The surface our nanobody covers on this target, a DUF4367 domain-containing protein from Marinobacter, is a stretch of beta sheet and the helices beside it, with hydrophobic, polar and charged side chains close together. Every structure here is computed, and every change in binding is a prediction rather than a laboratory measurement.

Here is the target: MKRSCTLLLLSLLFSTAACSSPPVKNTQYDALTAEHVAQFSLSPVATLRIPIEDLSGVKVIGGQGLTFIYPDGSNLYFQSVMASAMGFPDANLHDWPLYLFGLKSGEGSDDAFVQEAMKSKRYVVDEDIAPREIRVFPTHNGKGYWALGPEKSLIVLTDENDTSQLIMINVSGMSEVQIKEIIKGVI

And here is the starting nanobody: QVQLQESGGGLVQAGDSLRLSCAASGRTSSIFAMGWFRQAPGKEREFVAASSGVTYYADSVKGRFTISRNNAKNTVYLQMNSLKPEDTAVYYCVAQRGGFFLAGNPYANGLYWGQGTQVTVSS

Folding the sequences together gives this model.
């Protein structure tokens, strides 16, 4: 077991046992209200907005996505991922975060896409992020998912009108408050 | 828990070829993707090529570099043809445990790095 197994008495608002998976919360975030923001676009439909005052000393490095390196060593990676790049060009990527974050069971599936999602759940989410909580929230055009770990977080955004693409944000070294501000900039 | 050993670097002339190899050992059953980054003096690490469900390349190396992988040996290869002085860098092997993407993200979850091998291309 990578996480402590604790039996919790849960109210109707908490539908998870602590033994094998983190609790899942439905939440909602207000859009970013800062007066002056920088916009970082991967495409016309994938833009991250960050208040200009939050970018002091931040190094932004382009590549397949955008890497943000903060003065304190924390970092954020912002990218778009296509189903074809995953090796599953015909997959419905709306399902991927459901398996990845344990919202849908893939146990026993012979579907290669589901098997890869379950493998990613084990090694990326459960072992590396080790989240204490999964949050699900609406966005302007779909849903967002946040695996909130002690050091790392993974945010996945879906587009209700595009099953072939995900937006992903990997975060390391940031507080929950800082990550909420990142989320407000992409919803 | 995953160790990476690069080999095949060296000094060559422009137009020459080199083949880099990287073998993974340790807990290798979880490796989803393997690939290469490089870092030239005074520059940030940049993505070169990756092999996962598909292969993909940085634009600067497309058509000249070929990545291939032997999953049974947990080994990735980078065939570098038509080398240019701009290709001079330390080349780092990377492996990613689980996860469905590697390309371009030096901070990917579950990412392991080799020590690097120097490639120098003289004009």

Numbering runs sequentially along each chain, without an antibody scheme. Mutations are always in the binder, and the partners they touch are in the target.

We begin with P106I in CDR3, where the proline only grazes the target's Thr67. Predicted binding is reduced. The candidate has no reliable pose, so contacts cannot tell us why, though proline's rigid ring may help shape the loop.

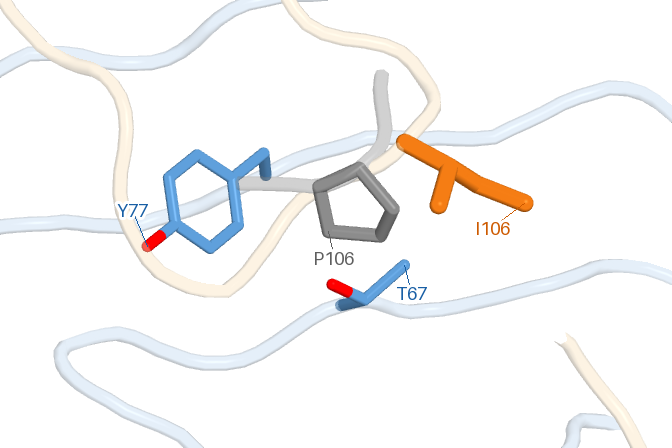
P106I is shown near target Thr67 and Tyr77, with the old side chain gray, the new one orange and target residues blue. Throughout, dashed lines are the polar contacts of just the one model drawn; only those that persist from model to model count as bonds in the text.

Back on the starting design, take N109L. This CDR3 asparagine rests against Val124, Asp128 and Ile129 and hydrogen bonds to Asp128 and Asn170. Predicted binding is essentially unchanged, so the mutation is not kept. Leucine touches Val124, Ile129, Lys152, Leu154 and Asn170, while binder Gly104 loses its backbone hydrogen bond to Tyr77. New hydrophobic contact may just offset the lost bonds.

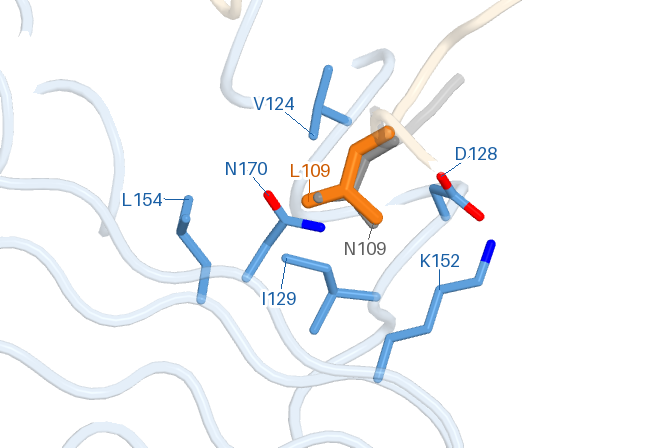
N109L sits among target Val124, Asp128, Ile129, Leu154 and Asn170.

Next comes G53R+G99A+A103G. In CDR2, Gly53 brushes Met86 and Gly87. In CDR3, Gly99 hydrogen bonds through its backbone to Ser120, and Ala103 skims Gln64, Tyr77 and Gln79. The combination is predicted to strengthen binding and becomes the best design so far. Arg53 lies against Gly87 and Phe88 and bonds to the Gly87 backbone, while Ala99 keeps the Ser120 bond and adds Trp96 and Glu116. Gly103 has no stable partner, and binder Gly104 again lets go of Tyr77. Filling empty space plausibly helps, but we cannot credit any one mutation.

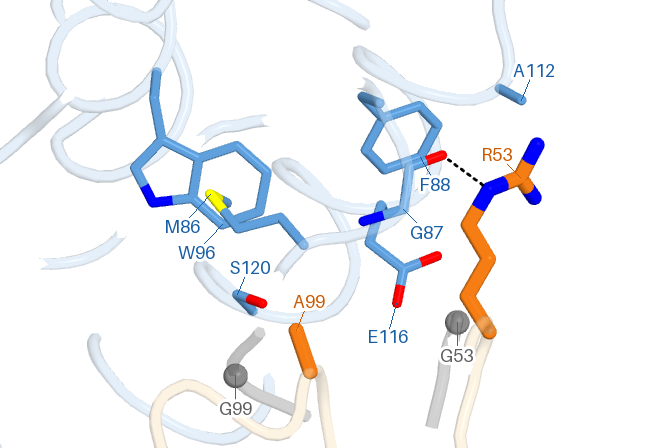
G99A and G53R appear with target Gly87, Phe88, Trp96, Glu116 and Ser120.

On this background we revisit N109L, with the asparagine still bonded to Asp128 and Asn170 and touching Val124 and Ile129. Predicted binding is greatly improved, and this is now the best design so far. Leu109 nestles against Val124, Leu154 and Asn170. Elsewhere, binder Arg97 gains a salt bridge to Asp128, binder Phe100 reaches Ser120, and binder Asn105 bonds to Thr67. Leucine suits its hydrophobic neighbors, but apparently pays off only once the earlier mutations let the loop settle differently.

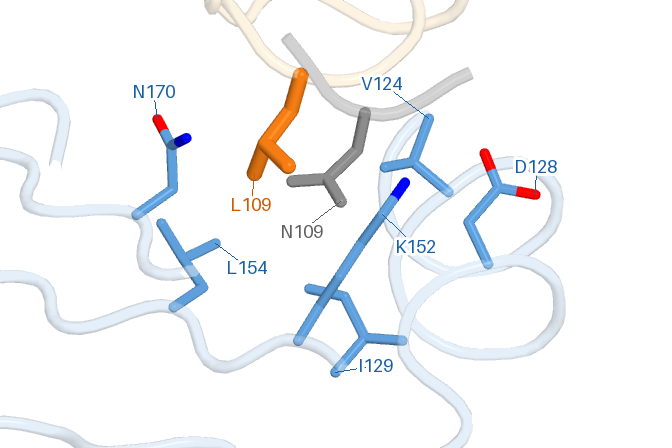
N109L is drawn with target Val124, Asp128, Leu154 and Asn170.

Now consider F32P+A99G+F100V. Phe32 in CDR1 leans on Glu116, and Ala99 on Trp96 and Glu116. Phe100 in CDR3 sits among the target's Leu100, Ser120, Val124, Leu154 and Met168, its backbone bonded to Gln79. This candidate is predicted to weaken binding sharply. Pro32 hardly reaches Glu116, Gly99 retains only its Ser120 bond, and Val100 touches Met86 and Trp96 instead. Vacating the hydrophobic pocket between helix and sheet is a likely cost, though the other mutations may contribute.

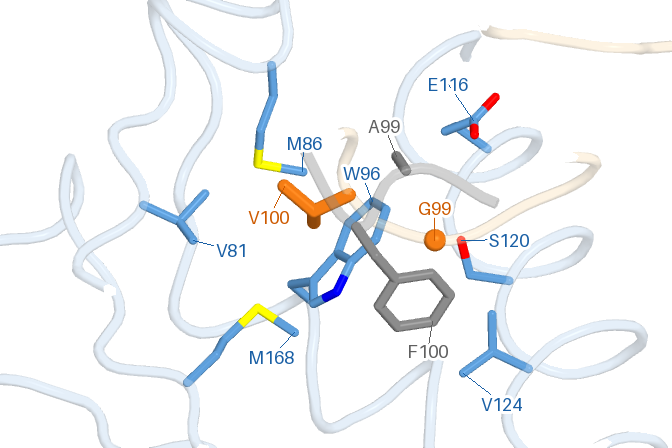
F100V and A99G appear with target Met86, Trp96, Glu116, Ser120, Val124 and Met168.

R53N replaces the arginine that lies along Gly87 and Phe88. Predicted binding is reduced. Asparagine still touches Gly87 but loses both the backbone hydrogen bond and Phe88, which suggests that arginine's reach matters at this target loop.

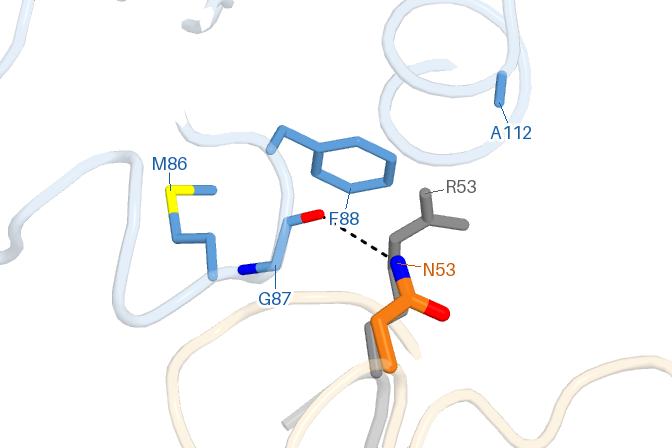
R53N is shown beside target Met86, Gly87 and Phe88.

In G98L+G104S+L109I, Gly98 starts out faintly touching Glu116, Ser120 and Val124, Gly104 grazes Gln64, and Leu109 holds Val124, Leu154 and Asn170. Together the mutations are predicted to weaken binding. Leu98 meets Val124 and Ser104 bonds to the Gln64 backbone, but Ile109 trades Val124 and Leu154 for Ile129 and Lys152. Binder Phe100 also loses target Leu100 and Ser120, so the new contacts may come at the expense of better ones.

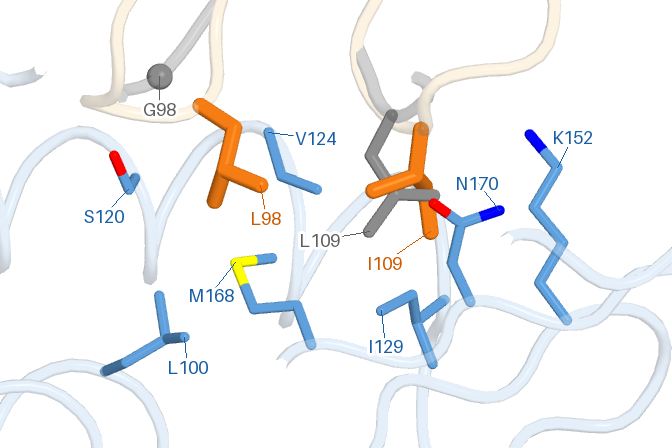
L109I and G98L are drawn with target Ser120, Val124, Ile129, Lys152 and Asn170.

What about F100M, changing only the ring that sits among target Leu100, Ser120, Val124, Leu154 and Met168? Predicted binding is reduced. Methionine keeps Leu100, Val124 and Leu154 but loses Ser120, Met168 and the backbone bond to Gln79. A flexible chain probably fills this pocket less completely than a broad ring.

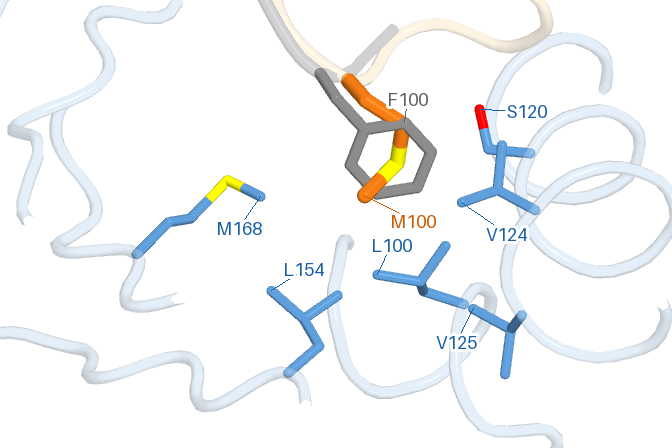
F100M sits among target Leu100, Ser120, Val124, Leu154 and Met168.

F100L puts a branched side chain in place of the same pocket-filling ring. It is predicted to weaken binding. Of the ring's partners, leucine retains only Val124 and Met168, so hydrophobicity seems insufficient without the size and shape to match.

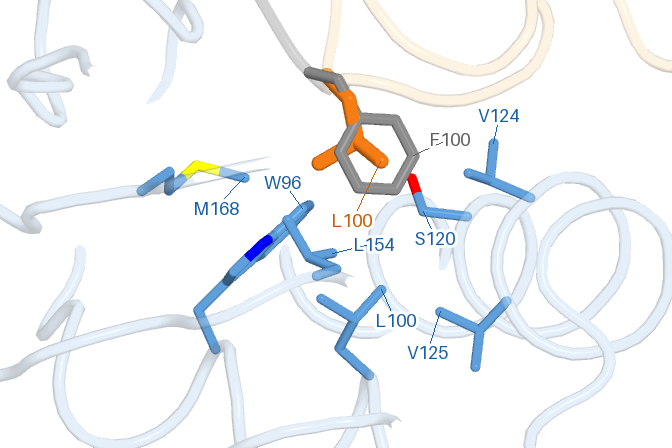
F100L appears with target Trp96, Leu100, Val124, Leu154 and Met168.

We turn to A99V+G104F+Y107H. Ala99 touches Trp96 and Glu116, Gly104 skims Gln64, and Tyr107 lies across Thr67, Ile69 and Asn75 on the sheet. Predicted binding is greatly reduced. Val99 exchanges Trp96 for Met86, Phe104 rests on Gln64, and His107 keeps Thr67 and a backbone bond to Asn170 but loses Ile69 and Asn75. Poorer coverage of the sheet is one possible cause, and added bulk in the loop is another.

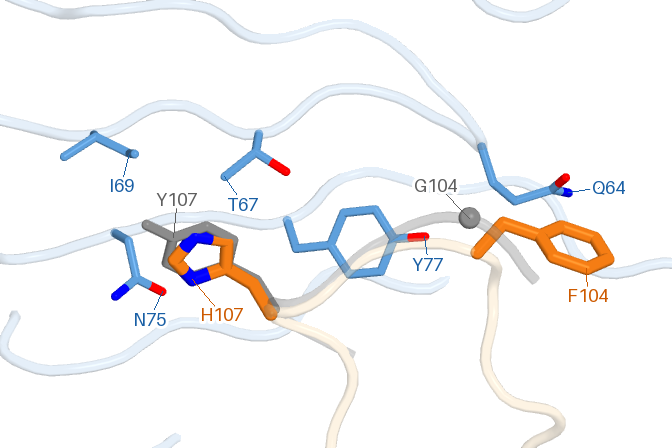
Y107H and G104F are shown with target Gln64, Thr67, Ile69 and Asn75.

G110H adds a side chain to a CDR3 glycine that lightly touches Val124 and Asp128. The mutation is predicted to weaken binding considerably. Histidine does pack against both and hydrogen bonds to Asp128, yet binder Phe100 loses target Leu100 and Ser120, and binder Tyr107 loses Asn75. Making room for it may unseat the rest of the loop.

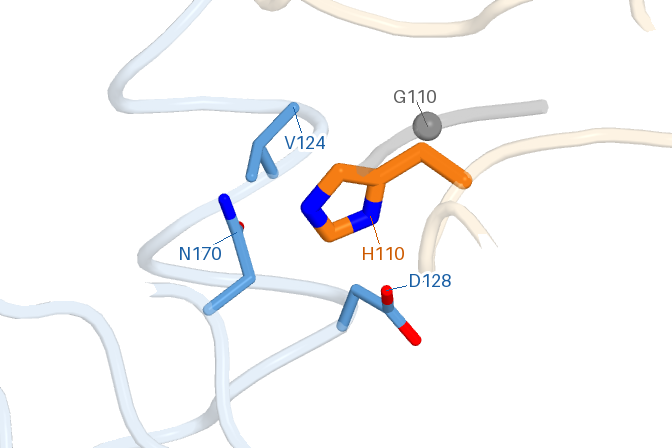
G110H is drawn beside target Val124, Asp128 and Asn170.

Over in CDR2, V54W enlarges a valine in glancing contact with Ser84, Ala85 and Gly87. Predicted binding is much reduced. Tryptophan merely brushes Ser84 and Gly87, and neighboring binder Arg53 loses its bond to Gly87. The bulky ring appears to disturb its neighbor without finding a place of its own.

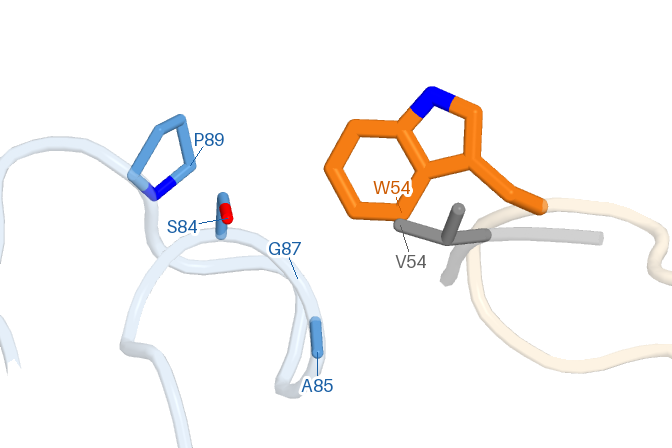
V54W appears near target Ser84, Ala85, Gly87 and Pro89.

F32V changes the CDR1 ring that leans on Glu116. Here predicted binding is sharply reduced. Valine touches Lys119 instead, while binder Arg53 loses its Gly87 bond, binder Arg97 its Asp128 bridge, and binder Phe100 its contact with target Leu100. The ring may therefore help position the other loops.

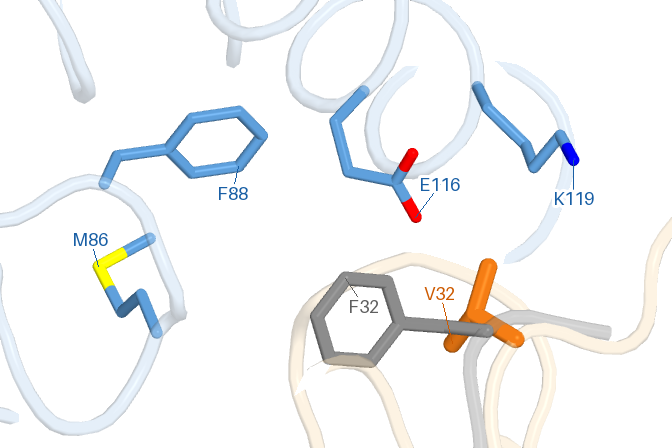
F32V is shown with target Phe88, Glu116 and Lys119.

With Y56R we replace a CDR2 tyrosine that rests on Ala85 and hydrogen bonds to its backbone. Predicted binding is about the same, and the tyrosine stays. Arginine only grazes Gln64, so the Ala85 contact seems to contribute little.

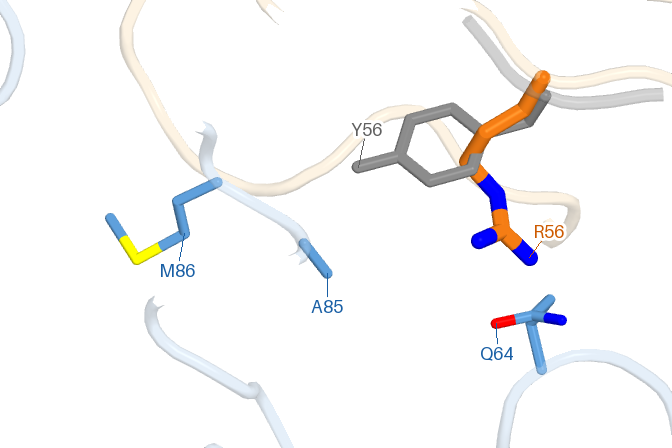
Y56R is drawn near target Gln64, Ala85 and Met86.

The candidate S29L+R97H+G103K spans CDR1 and CDR3. Ser29 brushes Lys119 and Tyr123, and Gly103 brushes Gln64. Arg97 lies against Tyr123, bonds to its backbone, and forms salt bridges with Glu127 and Asp128. The set is predicted to weaken binding greatly. No trustworthy pose emerges, so we have no new contacts to read. A shorter, mostly neutral histidine would probably serve those acidic residues poorly, but its effect is not isolated.

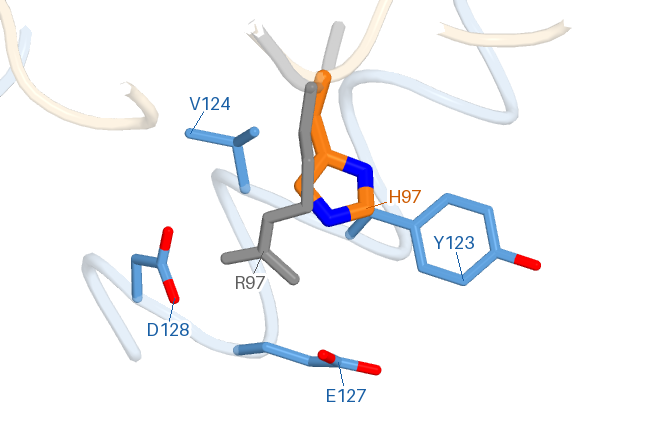
R97H, laid onto the earlier design's pose, appears with target Tyr123, Glu127 and Asp128.

Now take F32L+G98F+L109V. Phe32 rests on Glu116, Gly98 skims Glu116, Ser120 and Val124, and Leu109 contacts Val124, Leu154 and Asn170. Predicted binding is greatly reduced. Leu32 shifts to Lys119, Val109 loses Leu154, and Phe98 reaches Ser120, Val124, Leu154 and Met168. The new ring may compete for the pocket with binder Phe100, which loses target Leu100 and Ser120, although the other mutations could matter as much.

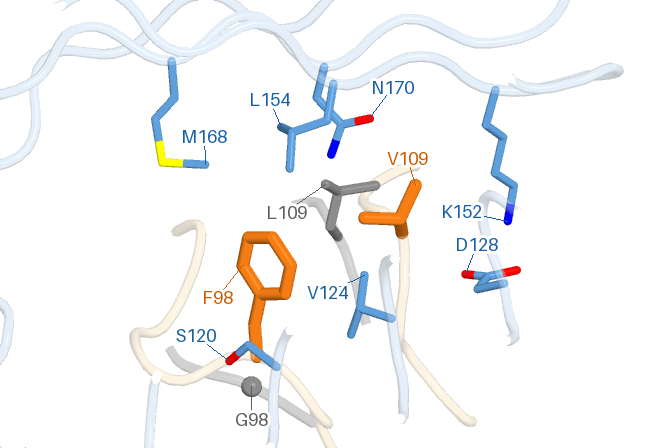
L109V and G98F sit among target Ser120, Val124, Leu154, Met168 and Asn170.

The best design overall is thus G53R+G99A+A103G+N109L, with a confidently modelled interface and predicted binding greatly improved over the start.

Here is its sequence: QVQLQESGGGLVQAGDSLRLSCAASGRTSSIFAMGWFRQAPGKEREFVAASSRVTYYADSVKGRFTISRNNAKNTVYLQMNSLKPEDTAVYYCVAQRGAFFLGGNPYALGLYWGQGTQVTVSS

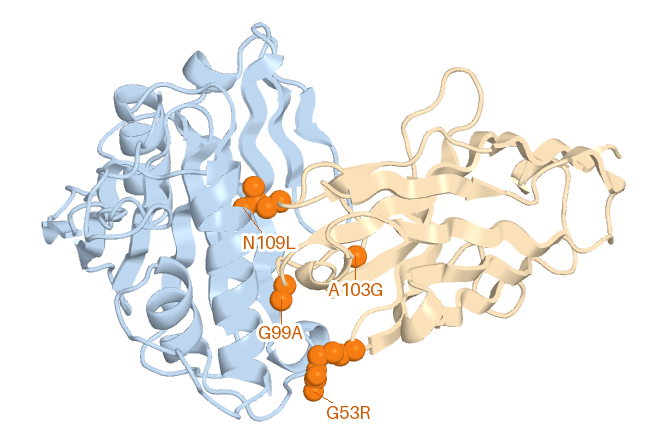
The whole complex shows the target in pale blue and the binder in pale orange, with side chains that differ from the start as orange spheres.

So what does this target want? The predictions favor a CDR3 that fills the hydrophobic space between helix and sheet, with phenylalanine at binder position 100 and, given the accompanying mutations, leucine at 109 against target Val124 and Leu154. Around that core, they favor an aromatic ring at binder position 32 and a long hydrogen bond donor, arginine, at 53. Binder Arg97 facing the acidic residues, Tyr107 across the sheet and a small Ala99 also look worth keeping, though they are only changed in combinations. The predictions argue against shrinking the rings at 32 and 100, disturbing binder Pro106, or adding bulk at 54 and 110, even when the larger side chain makes a new contact.